# Designing a minibinder for a helix-turn-helix protein

How can a small protein grip a surface where oily and charged side chains lie side by side? Nonpolar groups favor burial, while charged groups give up their water reluctantly unless offered a partner. Our target, a helix-turn-helix protein from Pseudomonadota, poses this problem at a mostly helical site.

Target sequence: MAHRMRLSPASLRRSLRAEGQSYQVIKDELRAAIARSLLRESSLTVAEIAVEVGFAEPSAFYRAFRSWTGMSPGDLRSSSGNMDG

Starting binder, 92 residues: MRDREARAALEALRDFVRRLEAEVARGEEIPQEDIPGFQRAWRALERAIRRLPPGEQRELERHQIAVGILVVRPPRLEEVREVREELERYLA

The binder faces the site with helix 2, helix 3 and the following loop. Each candidate changes the best design so far and is compared with it. All structures and outcomes here are computational predictions, untested by experiment.

## 1. Positions 68 and 69

We change G to L at position 68 and I to H at position 69. In helix 3, G68 grazes target I34 and I69 packs against it.

The candidate comes out far behind in the prediction, with no reliable placement on the target. Leucine may crowd the space glycine leaves, or polar histidine may suit I34 poorly.

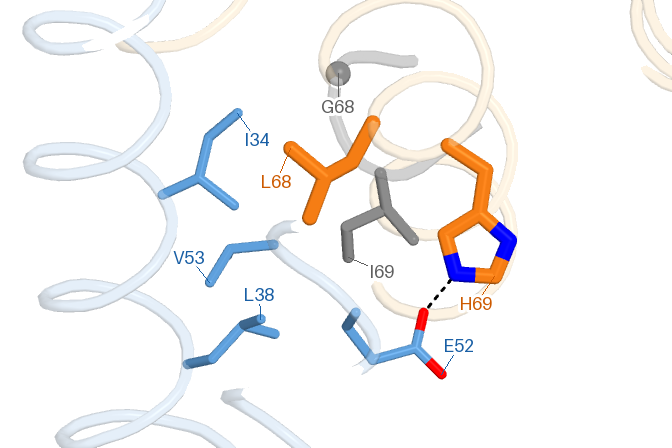
G to L at 68 and I to H at 69 near target I34, with old side chains gray, new ones orange and target residues blue. These views use one predicted model apiece and draw its polar contacts as dashes; some don't hold up in repeat predictions, and the text doesn't count them.

## 2. Positions 43 and 69

The changes are R to H at position 43, which forms a salt bridge with target E29, and I to Y at position 69, beside target I34.

A weaker binder is expected. H43 hydrogen-bonds to E29, while Y69 keeps I34 and hydrogen-bonds to target E52. However, binder V72 loses target V53, so the larger ring may disturb nearby packing.

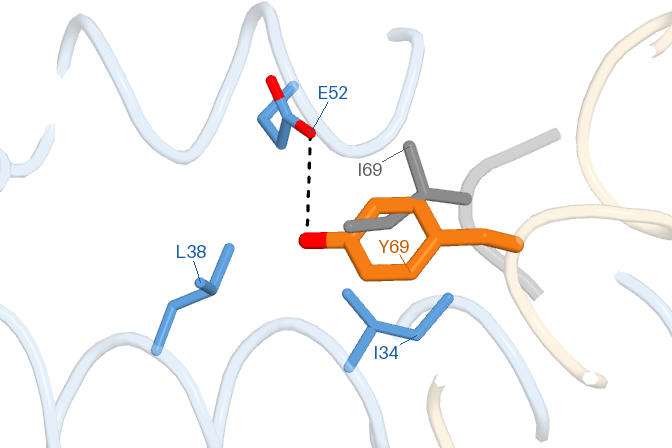
I to Y at 69, with target I34, L38 and E52.

## 3. Positions 32, 42, 61 and 65

Helix 2 receives Q to D at position 32 and W to F at position 42; helix 3, E to R at position 61 and I to V at position 65. Q32 brushes target Y23, W42 rests on target L30, E61 has no steady partner, and I65 meets target I34 and S37.

This candidate comes out ahead in the prediction and becomes the best design so far. On the target, D32 packs against Y23, F42 covers L30 and A33, V65 meets L38, and R61 just reaches S37 and E41. Closer packing and a positive charge near E41 may both help, but their effects cannot be separated.

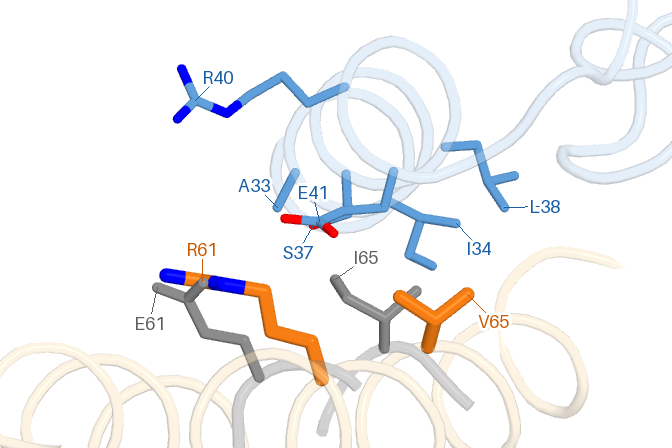
I to V at 65 and E to R at 61, with target S37, L38 and E41.

## 4. Positions 39 and 82

We change Q to A at position 39 and E to R at position 82. Q39 packs against target I26 and hydrogen-bonds to target E29; E82, in helix 4, has no lasting target contact.

The result is expected to be a stronger binder, and both changes are kept. A39 only skims I26 and R82 finds no partner, so contacts do not explain the gain. Alanine's preference for helices may contribute.

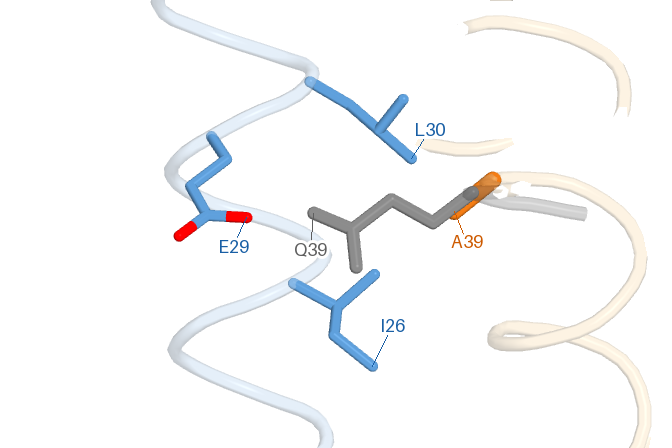
Q to A at 39, with target I26, E29 and L30.

## 5. Positions 38, 65, 69 and 73

The changes are F to Y at position 38, V to A at position 65, I to R at position 69 and R to E at position 73. The first three pack against target L30, L38 and E52, respectively. R73, in the loop, forms a salt bridge with E52, hydrogen-bonds to its backbone and rests on target G54.

A much weaker binder is expected, and no dependable pose emerges. Glutamate at 73 would plausibly repel E52, though any of the changes could contribute.

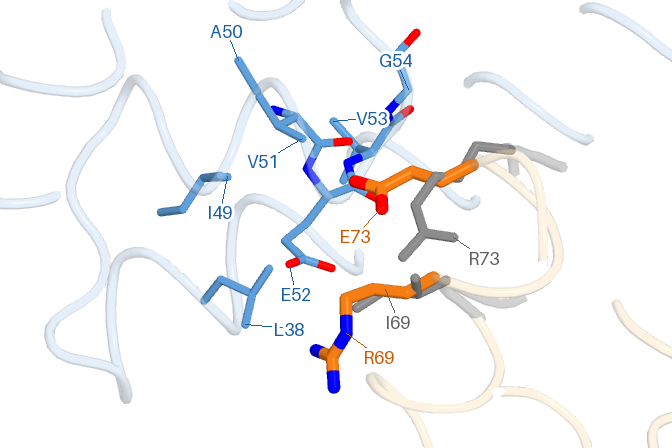
R to E at 73 and I to R at 69, laid onto the earlier design's pose near target E52.

## 6. Positions 39 and 73

Here we change A to W at position 39, which skims target I26, and R to V at position 73, the partner of target E52.

In the prediction, this pair falls far behind. The pose shifts: W39 spreads over target I26, E29 and L30, V73 hardly reaches E52, and binder R61 loses a salt bridge with target E41. Added bulk and lost polar bonds are both plausible causes.

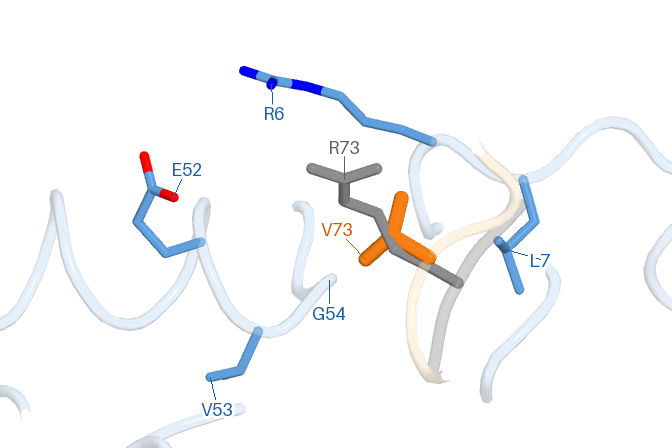
R to V at 73 near target E52, V53 and G54, with the old binder laid onto the new pose.

## 7. Positions 35 and 73

We change I to L at position 35, against target I26 and K27, and R to L at position 73, against target E52 and G54.

The candidate is expected to bind much more weakly. L35 keeps its contacts and adds target Y23, but L73 retains only G54. Losing both bonds to E52 is the likelier cause.

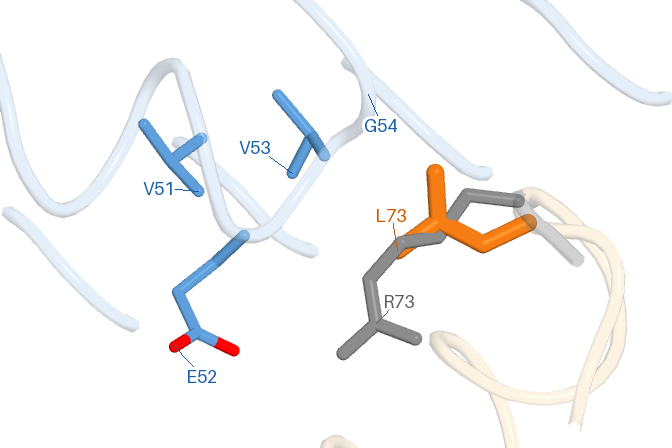
R to L at 73, with target E52 and G54.

## 8. Positions 32 and 73

The changes are D to E at position 32, on target Y23, and R to M at position 73, bonded to target E52.

This candidate comes out well behind in the prediction. E32 keeps Y23, and M73 lies on target V53 and G54. Binder V72 loses V53 and its backbone hydrogen bond to target R31. Methionine is long but uncharged, suggesting that reach alone cannot replace arginine.

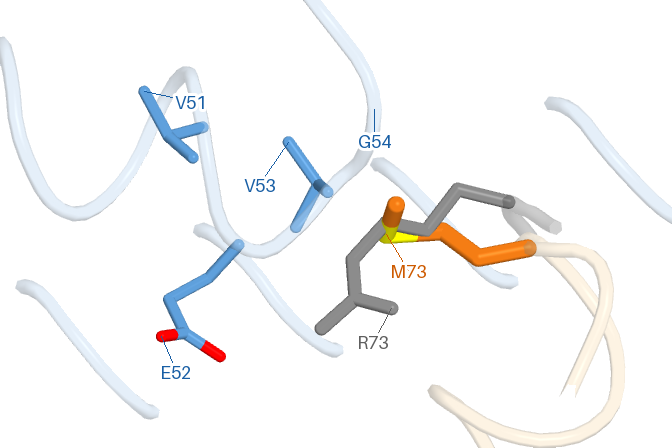
R to M at 73, with target E52, V53 and G54.

## 9. Positions 32, 61, 69 and 72

We change D to R at position 32, R to M at position 61, I to R at position 69 and V to I at position 72. The first three contact target Y23, E41 and E52, respectively. V72 nestles among target L30, R31, I34 and V53, with a backbone hydrogen bond to R31.

Predicted binding is much weaker. R69 forms a salt bridge with E52 while binder R73 loses its own, suggesting competition. M61 cannot pair with E41's charge, and I72 loses L30 and the hydrogen bond.

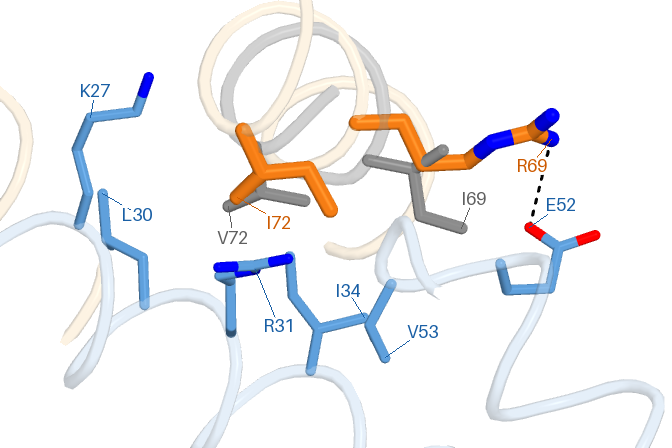
V to I at 72 and I to R at 69, with target L30, R31 and E52.

## 10. Positions 32 and 42

The changes are D to R at position 32, beside target Y23, and F to W at position 42, which covers target L30, A33 and I34.

The prediction puts this candidate behind. R32 leaves Y23, binder P36 loses target Y23 and I26, and W42 misses I34. Either larger side chain may unsettle helix 2.

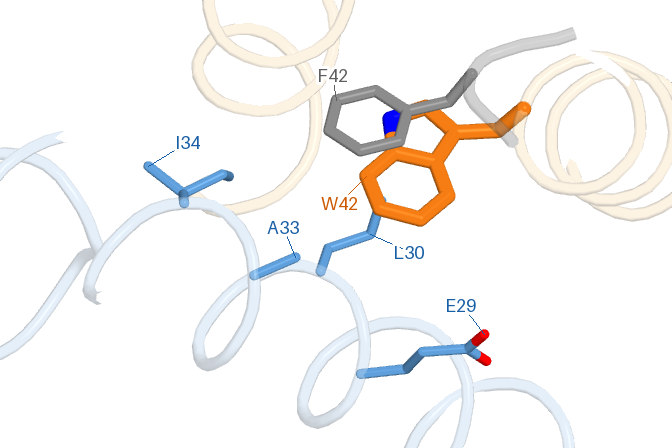
F to W at 42, with target L30, A33 and I34.

## 11. Positions 32, 61, 71 and 73

We change D to E at position 32, R to Y at position 61, V to W at position 71 and R to K at position 73. On the target, D32 meets Y23, R61 pairs with E41, V71 grazes K27 and L30, and R73 holds E52.

A far weaker binder is expected. Both salt bridges disappear, W71 finds no steady partner, and K73 touches only target G54. Lysine keeps the charge but may lack the geometry of arginine's broad guanidinium group.

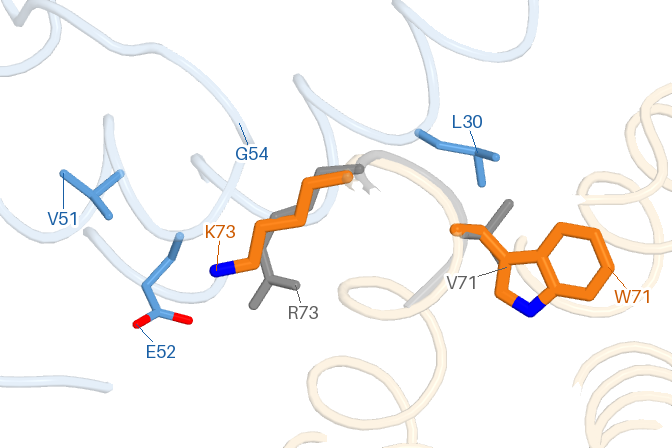
R to K at 73 and V to W at 71, with target L30, E52 and G54.

## 12. Positions 32, 38, 65 and 72

The changes are D to N at position 32, F to H at position 38, V to I at position 65 and V to A at position 72. The old residues meet target Y23, L30, L38 and the cluster around I34, respectively.

This set comes out behind in the prediction. N32 and I65 keep their partners, but H38 scarcely reaches L30 and A72 retains only target V53. Binder R73 loses its hydrogen bond to the target E52 backbone. Thinner nonpolar packing probably contributes.

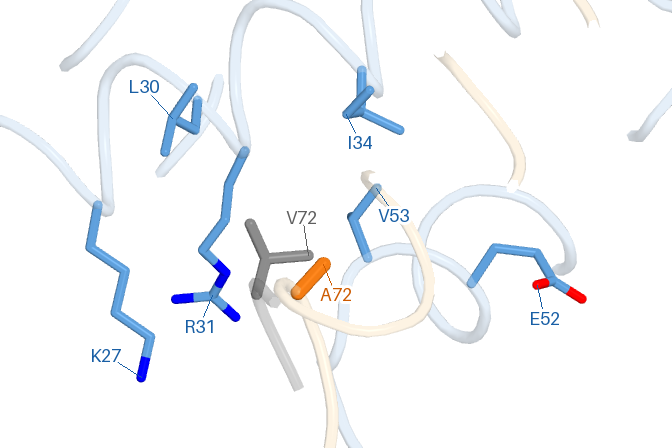
V to A at 72, with target L30, I34 and V53.

## 13. Positions 23 and 67

We change E to L at position 23, in helix 1, and V to A at position 67, in helix 3. Neither has a steady target contact.

The candidate is expected to be a stronger binder and becomes the best design so far. Neither new residue engages the target, although binder A39 now packs against target L30. The effect may be indirect, through how the binder's helices settle.

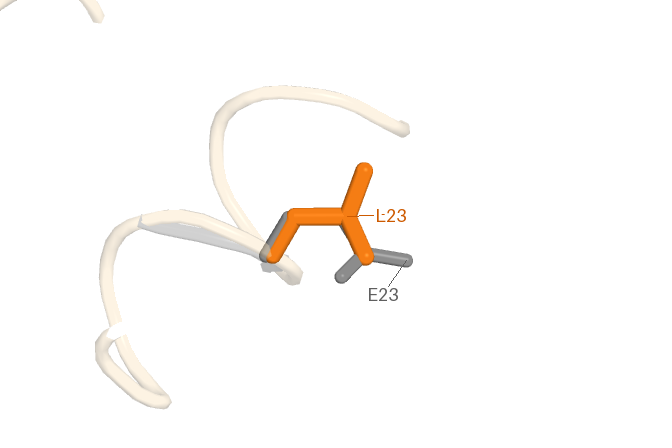
E to L at 23, with no target residue close enough to draw.

## 14. Positions 43 and 72

The changes are R to I at position 43 and V to L at position 72. R43 hydrogen-bonds to the target E29 backbone, near the like charge of target R36; V72 fills its usual cluster.

Expected binding is weaker. I43 meets target L12 instead. L72 keeps valine's packing partners but loses the hydrogen bond to target R31, and binder R73 loses its bond to the target E52 backbone. New nonpolar contact apparently does not repay these losses.

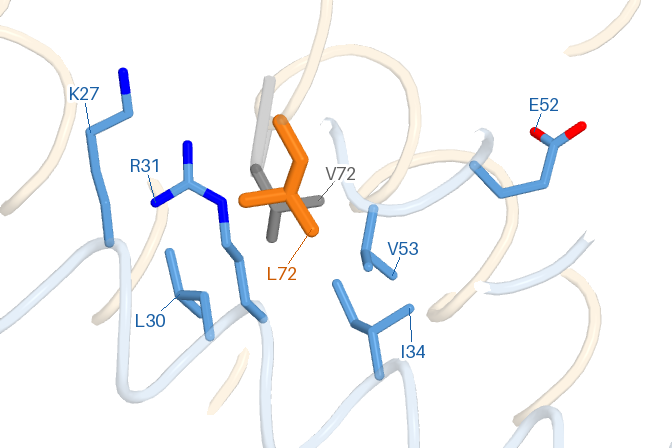
V to L at 72, with target R31, I34 and E52.

## 15. Positions 36 and 73

We change P to T at position 36, which lies on target Y23 and I26, and R to H at position 73, paired with target E52.

The prediction places this candidate far behind. T36 only brushes I26. H73 keeps the backbone hydrogen bond but forms no salt bridge, as suits a mostly neutral side chain. Either loss could matter.

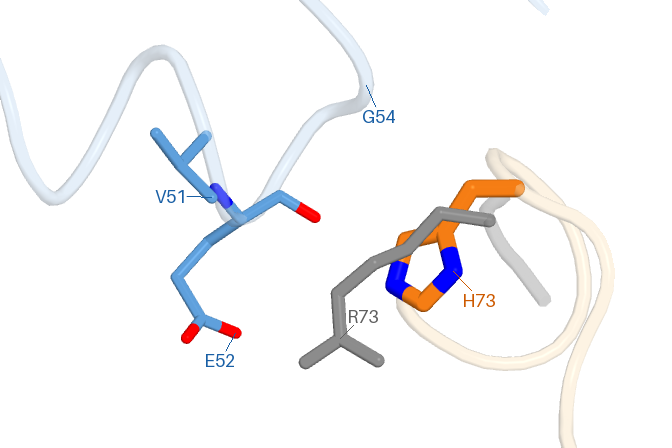
R to H at 73, with target E52 and G54.

## 16. Positions 32, 61, 65 and 72

The changes are D to R at position 32, R to M at position 61, V to P at position 65 and V to L at position 72. The old residues touch target Y23, E41, L38 and the I34 cluster, respectively.

The candidate is expected to be a much weaker binder, with no trustworthy pose. Proline lacks a backbone amide hydrogen and may disrupt helix 3, although it is not tested alone.

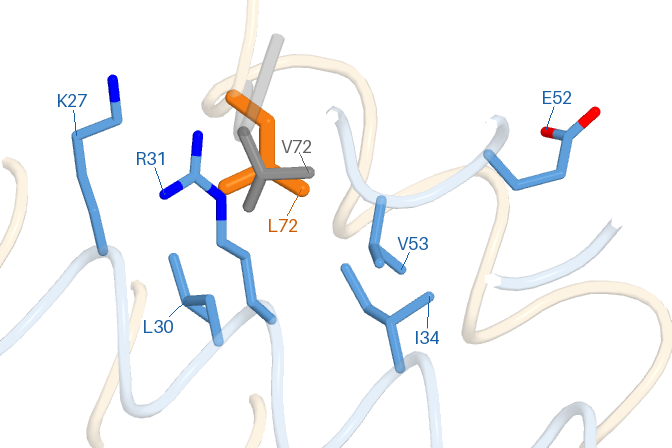
V to L at 72, with target L30, R31, I34 and V53.

## 17. Positions 33 and 42

We change E to W at position 33, which grazes target Y23, and F to L at position 42, over target L30, A33 and I34.

This pair comes out a long way behind in the prediction. W33 finds no steady contact, L42 keeps only L30, and binder F38 loses L30. Leucine may be too small for this patch.

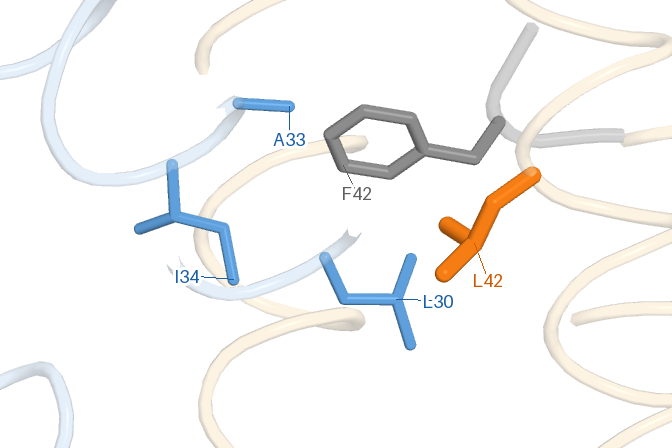
F to L at 42, with target L30, A33 and I34.

## 18. Positions 3, 25, 32 and 72

The changes are D to E at position 3, A to R at position 25, D to P at position 32 and V to L at position 72. The first two have no steady target contact; D32 meets target Y23, and V72 the target I34 cluster.

A weaker binder is expected. P32 and L72 keep their packing partners, but the hydrogen bonds to target R31 and the E52 backbone vanish, as in candidate 14. Leucine may nudge the neighboring loop out of position.

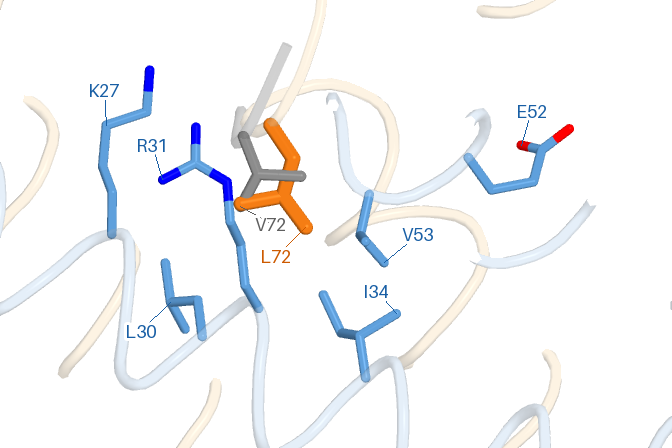
V to L at 72, with target R31, E52 and V53.

## What this target wants

The best design overall is candidate 13, which also carries the changes from candidates 3 and 4. It comes out far ahead of the start in the prediction, with a confidently modelled interface.

Final sequence: MRDREARAALEALRDFVRRLEALVARGEEIPDEDIPGFARAFRALERAIRRLPPGEQRELRRHQVAAGILVVRPPRLEEVRRVREELERYLA

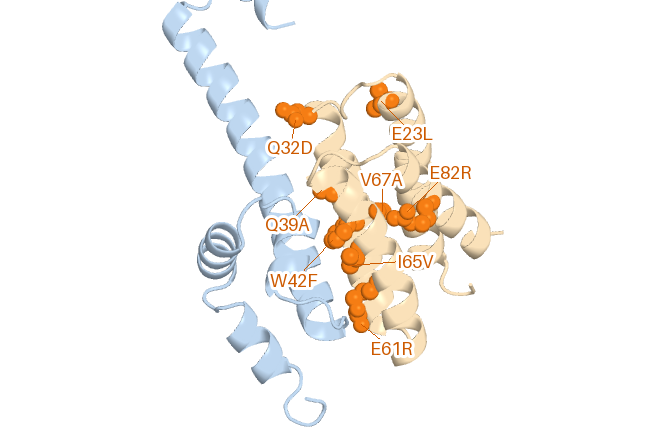
The final complex, with the target pale blue, the binder pale orange and side chains that differ from the start as orange spheres.

The predictions favor a closely fitted nonpolar center. In binder helix 2, I35 and P36 meet target I26, while F38, a small A39 and F42 gather around target L30. In helix 3, V65 meets target L38, I69 meets target I34, and V72 fits among target L30, R31, I34 and V53. Phenylalanine at 42 and valine at 72 appear better sized than the alternatives tried.

At the edges, the predictions favor binder D32 against target Y23, R61 paired with target E41, and above all R73 holding both the side chain and backbone of target E52. Every candidate replacing R73 falls far behind, although each also carries other changes.

The same predictions argue against trading these polar bonds for extra bulk, placing a competing arginine at 69, or putting proline within helix 3.